User: The target is ureidoglycolate lyase from Cocleimonas.

Target sequence: MIELTAKPLTAQAFSAFGDVVDIESASKTFSMNYDMATRYYDLADIDVNDNGGNTCISLVKSKAVKLPFEATMMEYHPFGSQLFHPLGNIPFLILVAPPAEKLDIDKLELFISNGRQGVNYRKGAWHHYLIPLQEDSDFIVVDHIADDDNCVETELDTKVVLKL

Starting binder: STLAEDEAELAELEMTLSMQEFLRGFFQSKLAQAQEELANGEGSAEDNRKAIEKNRSLLEFLSESMPETRAKMAEARARIAAN

Computed backbone of the complex, before any changes:
């Protein structure tokens, strides 16, 4: 049995798995629209063009989970990155492992978003589906669309329990 | 463990506790909102009862994990002080 306690989502800690969509991740910050707006620039590297793929934007409405949560599967997307950003400032858990041909359960890491941060999973990074902690949790998703099969799943053969 | 390792561990635990405190405030706010709506007959009573139950469970979970984080911080501080 593996128990994982969530740690704060930061770009440095998440760097092996992808990008953190957060104002603190901006490469530069500047005023625009006659000082009516501030732009936090270049937060994520969207990588969706394998197999002649294109950008797909979706909205996802997700159910809340109950803690402690037992994770039973992980997945990755071999042909594209996948961005999830919450709408409505909703905290959610993020379970990941670095890209590898086979999931290395000893490299699982658990993060918690404060609801003002999203993630962009790097192509091939292992992750669990959305794990929000409030009902009616909505996300914008930016990922790969092509005529291919862009999801590889594996079952966990060890009990993995997620905690705050 | 080295002094540098203990100091890094303490910094990570401090960030974790800060996030746990934020989450506790967030869940307390959601609980209070659902309780007020239920009391005023606003929105769906079933949805508000579900929100109350879920946020109470999350708060109970944090009430168990936050002391554990604090205990780990105390242990790291003791190792730093002994160096």
């Amino acid at each position: 049995m593996i128990e994982l306690t969530a740690k704060p989502l930061t770009a440095q800690a998440f760097s092996a798995f992808g990008d953190v969509v957060d104002i603190e991740s901006a490469s530069k910050t500047f005023s625009m629209n006659y000082d009516m707006a501030t732009r936090y620039y270049d937060l994520a590297d969207i990588d969706v063009n394998d197999n002649g793929g294109n950008t797909c934007i979706s909205l996802v409405k997700s159910k809340a989970v109950k803690l402690p949560f037992e994770a039973t599967m992980m997945e990755y997307h071999p042909f594209g990155s996948q961005l999830f950003h919450p709408l409505g400032n909703i905290p959610f858990l993020i379970l990941v492992a670095p890209p590898a041909e086979k999931l290395d359960i000893d490299k699982l890491e658990l993060f918690i978003s404060n609801g003002r941060q999203g993630v962009n999973y790097r192509k091939g990074a292992w992750h669990h589906y959305l794990i929000p902690l409030q009902e009616d949790s909505d996300f914008i998703v930016v990922d790969h669309i092509a005529d291919d099969d862009n999801c590889v799943e594996t079952e966990l053969d060890t009990k993995v329990v997620l905690k705050l | 463990s080295t002094l540098a390792e203990d100091e890094a561990e303490l910094a990570e635990l401090e960030m974790t506790l800060s996030m746990q405190e934020f989450l506790r405030g967030f869940f307390q706010s959601k609980l209070a909102q659902a309780q007020e709506e239920l009391a005023n007959g606003e929105g769906s009573a079933e949805d508000n009862r579900k929100a109350i139950e879920k946020n109470r469970s999350l708060l109970e979970f944090l009430s168990e994990s936050m002391p554990e984080t604090r205990a780990k911080m105390a242990e790291a501080r003791a190792r730093i002080a002994a160096n």

Reply: Every structure and outcome here is computed, and none comes from a binding measurement.

User: The first step is Asn55Ser. In the binder's second helix, Asn55 hydrogen-bonds to the target's Gln134. What happens?

Reply: It is predicted to be strongly deleterious, so the starting design remains the template. The binder cannot be placed with confidence. Serine may be too short to reach Gln134, though that is uncertain without a reliable structure.

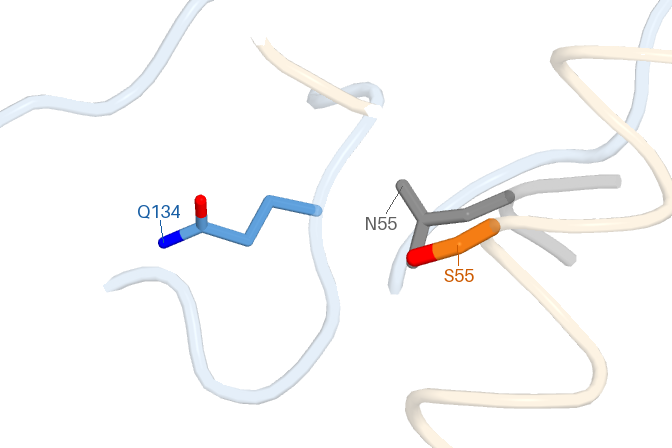
Asn55Ser near Gln134, with the old side chain gray, the new one orange and target residues blue. Only one of the repeated predictions is pictured each time, with dashes for its possible hydrogen bonds; the description keeps to bonds found in a majority of the models.

User: And Phe61Asn, in the same helix? Phe61 rests against the target's Leu67, Pro68, Lys163 and Leu164.

Reply: It comes out far ahead in the prediction and becomes the template. Asn61 gives up Pro68 but adds a hydrogen bond to the backbone of Leu164. Binder Glu53 also gains a salt bridge with target Lys66. A smaller side chain may let the helix settle better.

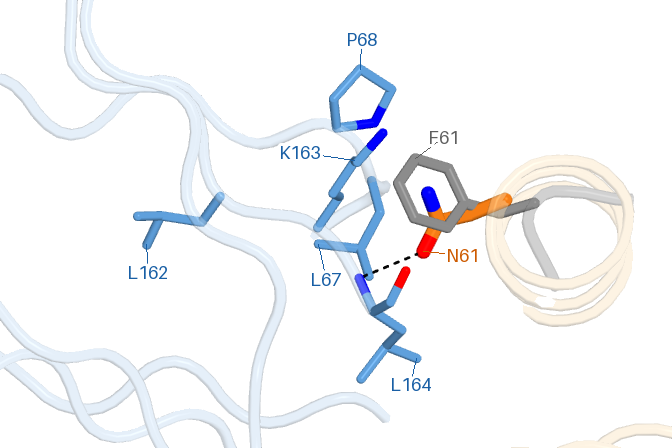
Phe61Asn beside target Leu67, Pro68, Lys163 and Leu164.

User: What about Leu23Phe? In the first helix, Leu23 lies against the target's Pro91, Ile112 and Leu164.

Reply: That scores far below the template. Phe23 trades Leu164 for target Asn114, which binder Met19 and Phe22 stop touching. The ring is probably too bulky for this hydrophobic patch.

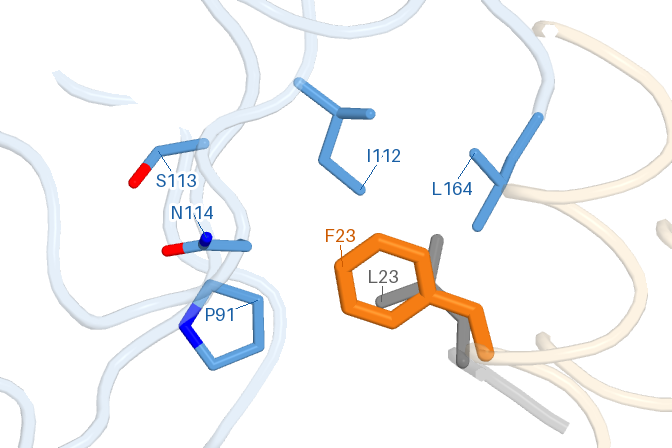
Leu23Phe among target Pro91, Ile112, Asn114 and Leu164.

User: Next is Thr16Gln + Phe26Trp. Thr16 grazes target residues Ala6 to Pro8, while Phe26 covers Pro91 and Gln134.

Reply: The pair comes out behind in the prediction. Gln16 remains peripheral and Trp26 adds target Asn89, but binder Glu12 loses its salt bridge with target Lys7. Neither mutation can be blamed individually.

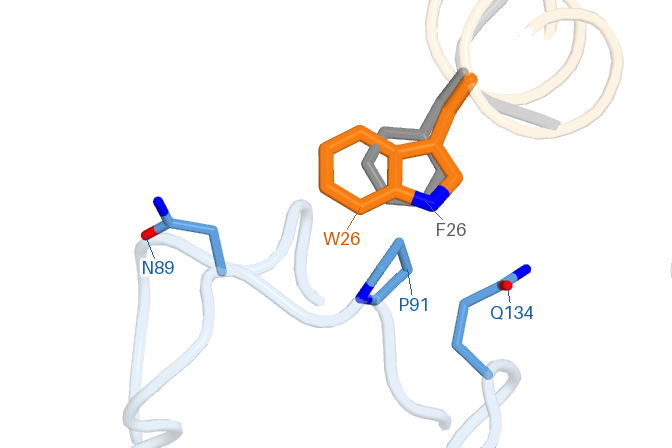
Phe26Trp with target Asn89, Pro91 and Gln134.

User: How does Asn61Asp fare? Asn61 touches the target's Leu67 and Lys163 and hydrogen-bonds to its Leu164 backbone.

Reply: It is predicted to be deleterious. Asp61 only brushes Leu67, and the hydrogen bond disappears. A negative charge, costly to strip of water, probably sits poorly between the target's leucines.

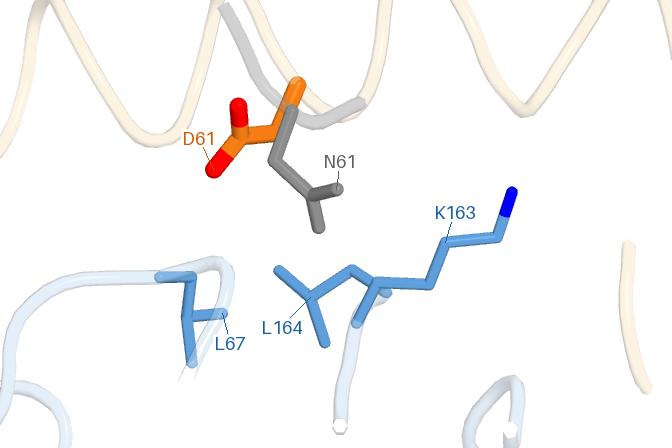
Asn61Asp near target Leu67, Lys163 and Leu164.

User: And Ser65Ile? Further along the second helix, Ser65 also hydrogen-bonds to the backbone of target Leu164.

Reply: This falls far behind in the prediction. Ile65 leans on Leu164, but its side chain cannot hydrogen-bond, and binder Phe27 loses target Leu133 and Leu164. The end of the target chain seems to prefer a small polar partner here.

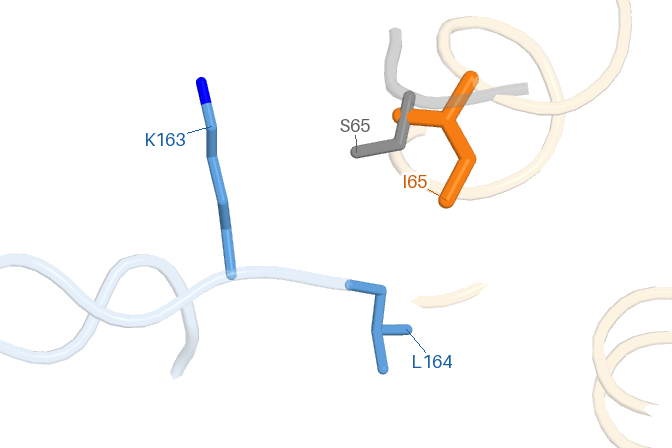
Ser65Ile next to target Lys163 and Leu164.

User: What does Phe22Asn do? In the first helix, Phe22 rests on the target's Asn114.

Reply: The prediction is neutral, and the template stays. Asn22 has no lasting contact with the target, which suggests the phenyl ring contributes little.

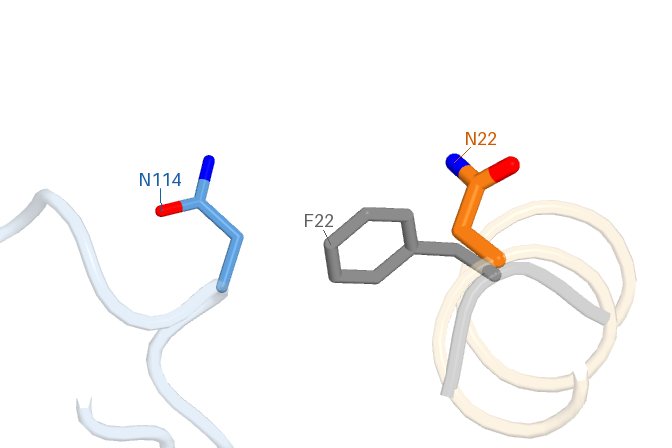
Phe22Asn near target Asn114.

User: Now Leu23Ile, again at the leucine touching target Pro91, Ile112 and Leu164.

Reply: It scores level with the template and is not kept. Ile23 holds Pro91 and Ile112 but lets go of Leu164. Binder Phe27 shifts toward target Pro91 and Gln134, and binder Asn55 loses its hydrogen bond, so that bond alone may not explain the Asn55Ser result. Position 23 apparently tolerates an aliphatic residue of leucine's size.

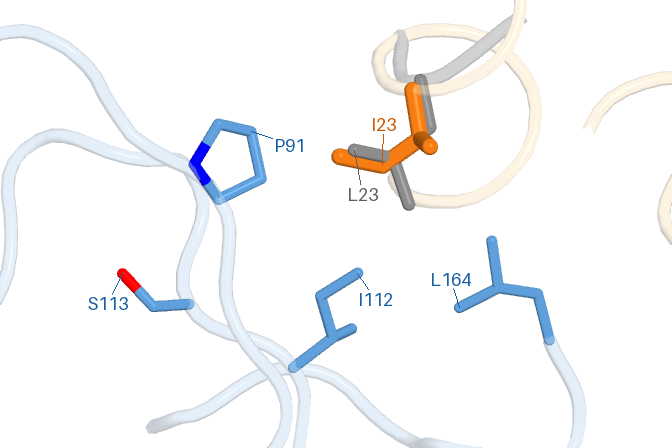
Leu23Ile among target Pro91, Ile112 and Leu164.

User: What about Asn61Pro, replacing the asparagine that meets target Leu67, Lys163 and Leu164?

Reply: The predicted effect is strongly deleterious. Pro61 makes no stable target contact, and binder Glu53 no longer rests on target Lys66. Proline lacks a backbone amide hydrogen and probably distorts the helix.

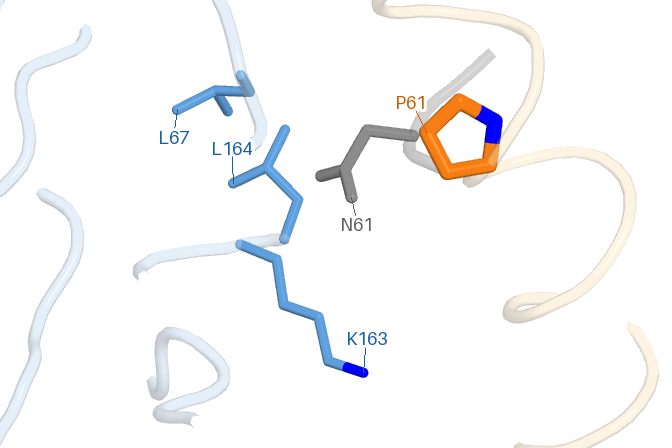
Asn61Pro beside target Leu67, Lys163 and Leu164.

User: And Phe22Tyr, at the ring lying on target Asn114?

Reply: This is predicted to be beneficial, and it joins Asn61 in the template. Tyr22 keeps Asn114 and hydrogen-bonds to target Arg116. The added hydroxyl likely makes a dispensable ring useful by reaching a polar partner.

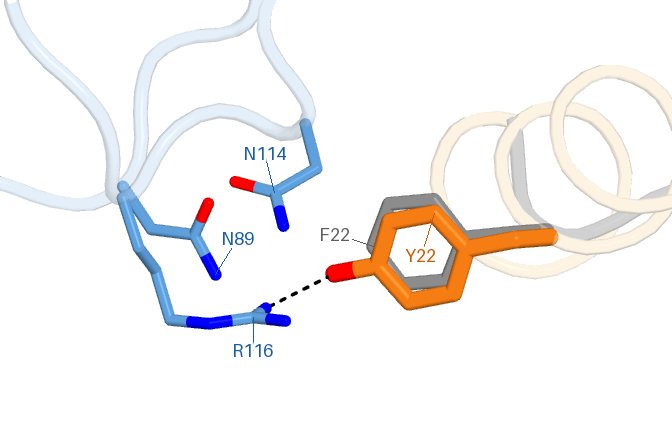
Phe22Tyr with target Asn89, Asn114 and Arg116.

User: How about Glu53Leu? In the second helix, Glu53 forms a salt bridge with target Lys66.

Reply: It is predicted to be neutral, leaving the template unchanged. Leu53 finds no steady partner. The salt bridge may be worth little because water competes for both charges.

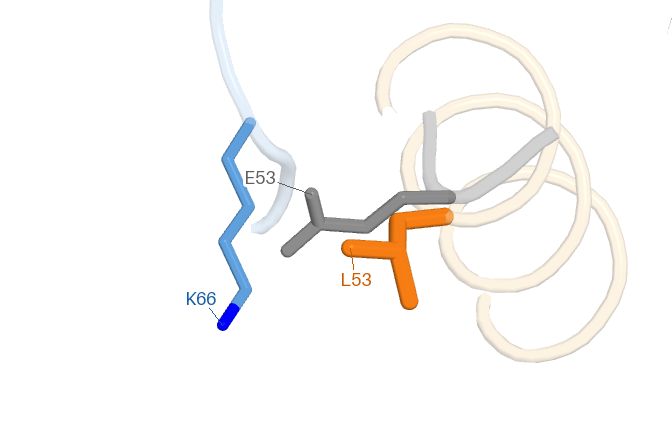
Glu53Leu near target Lys66.

User: Next comes Met19Val. From the first helix, Met19 contacts the target's Pro8 and Asn114.

Reply: It scores far below the template. Val19 touches only Pro8, and binder Tyr22 also stops resting on Asn114. Valine presumably lacks the length and flexibility to span these target loops.

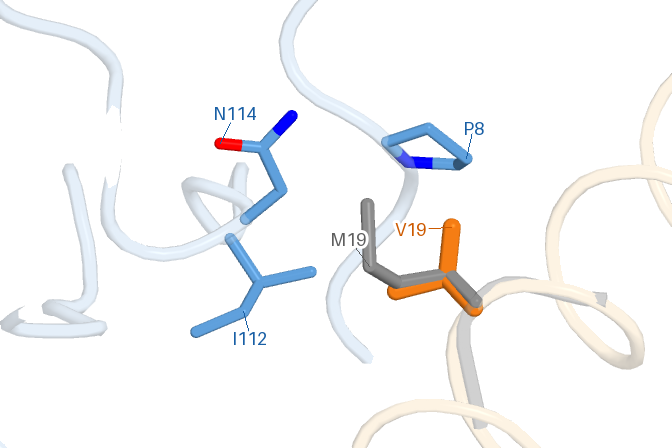
Met19Val among target Pro8, Ile112 and Asn114.

User: And Gln20Met + Ser65Ile? Gln20 skims target Thr5 and Leu164, while Ser65 bonds to the Leu164 backbone.

Reply: Together they come out far behind in the prediction. Met20 makes no persistent contact, and Ile65 again replaces a hydrogen bond with nonpolar contact. Ser65Ile alone was strongly deleterious on the earlier template, so it is the likely cause.

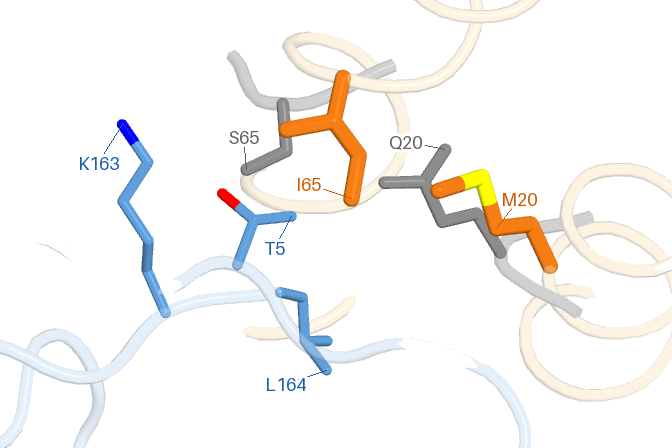
Gln20Met + Ser65Ile with target Thr5, Lys163 and Leu164.

User: What about Lys54Leu + Asn61Val? Lys54 lies along target Val65 and Lys66 and forms a salt bridge with Glu135. Asn61 now touches target Leu67 and Leu164, with its hydrogen bond intact.

Reply: The pair scores above the template and is carried forward. Leu54 nestles against target Ala64 and Gln134, while Val61 touches just Leu67. Hydrophobic contact may outweigh the lost polar bonds, though neither mutation can be credited separately. Position 61 evidently can do without its hydrogen bond.

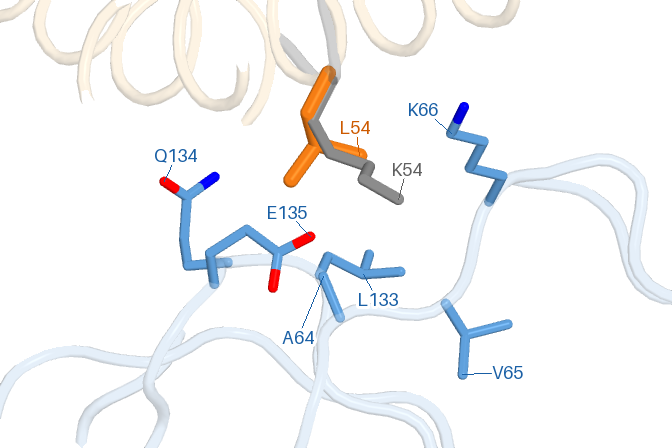
Lys54Leu among target Ala64, Val65, Lys66, Gln134 and Glu135.

User: And Phe26Ile? Phe26 now spans the target's Asn89, Pro91 and Gln134.

Reply: That scores below the template. Ile26 retains only Pro91, although binder Tyr22 gains a hydrogen bond to the backbone of target Asn114. A flat ring probably covers this surface better than a short, branched chain.

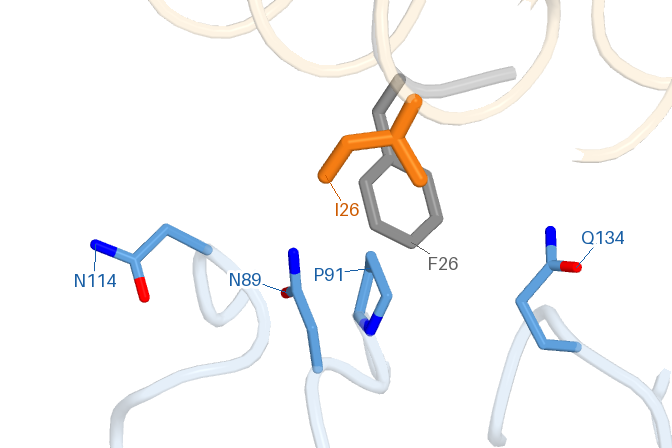
Phe26Ile with target Asn89, Pro91, Asn114 and Gln134.

User: Which design is best overall?

Reply: The one carrying Phe22Tyr + Lys54Leu + Phe61Val relative to the start. It comes out far ahead of the starting binder, with a confidently predicted interface.

Final sequence: STLAEDEAELAELEMTLSMQEYLRGFFQSKLAQAQEELANGEGSAEDNRKAIELNRSLLEVLSESMPETRAKMAEARARIAAN

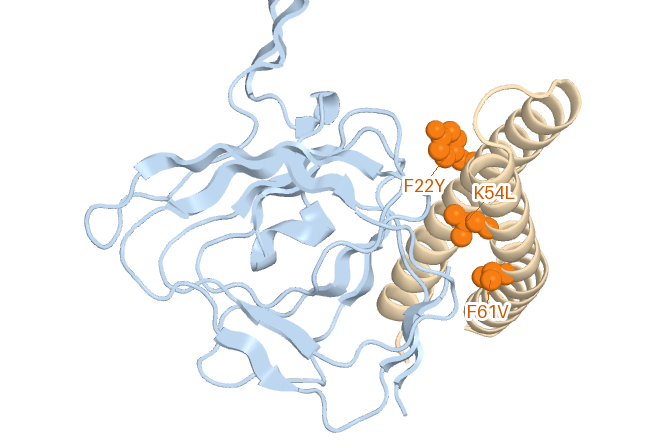
The final complex, with the target pale blue, the binder pale orange and the changed side chains as orange spheres.

User: So what does this target want from a binder?

Reply: The predictions favor a hydrophobic core with well-placed polar groups around it. On the binder's first helix, that means long, flexible Met19 across target Pro8 and Asn114, tyrosine at 22 reaching Arg116, leucine or isoleucine at 23 against Pro91, and Phe26 over Pro91 and Gln134.

On the second helix, they favor Asn55 facing target Gln134 and Ser65 bonding to the Leu164 backbone. Position 61 does best with a compact, uncharged residue: asparagine, or valine when paired with Leu54. Binder Phe27, Leu58 and Leu62 also cover the target's Leu67, Leu133 and Leu164 between them, but are never varied. The Glu53 salt bridge appears optional.

The predictions argue against shortening binder residues 19, 26 or 55, against phenylalanine at 23 or 61, against aspartate or proline at 61, and against isoleucine at 65.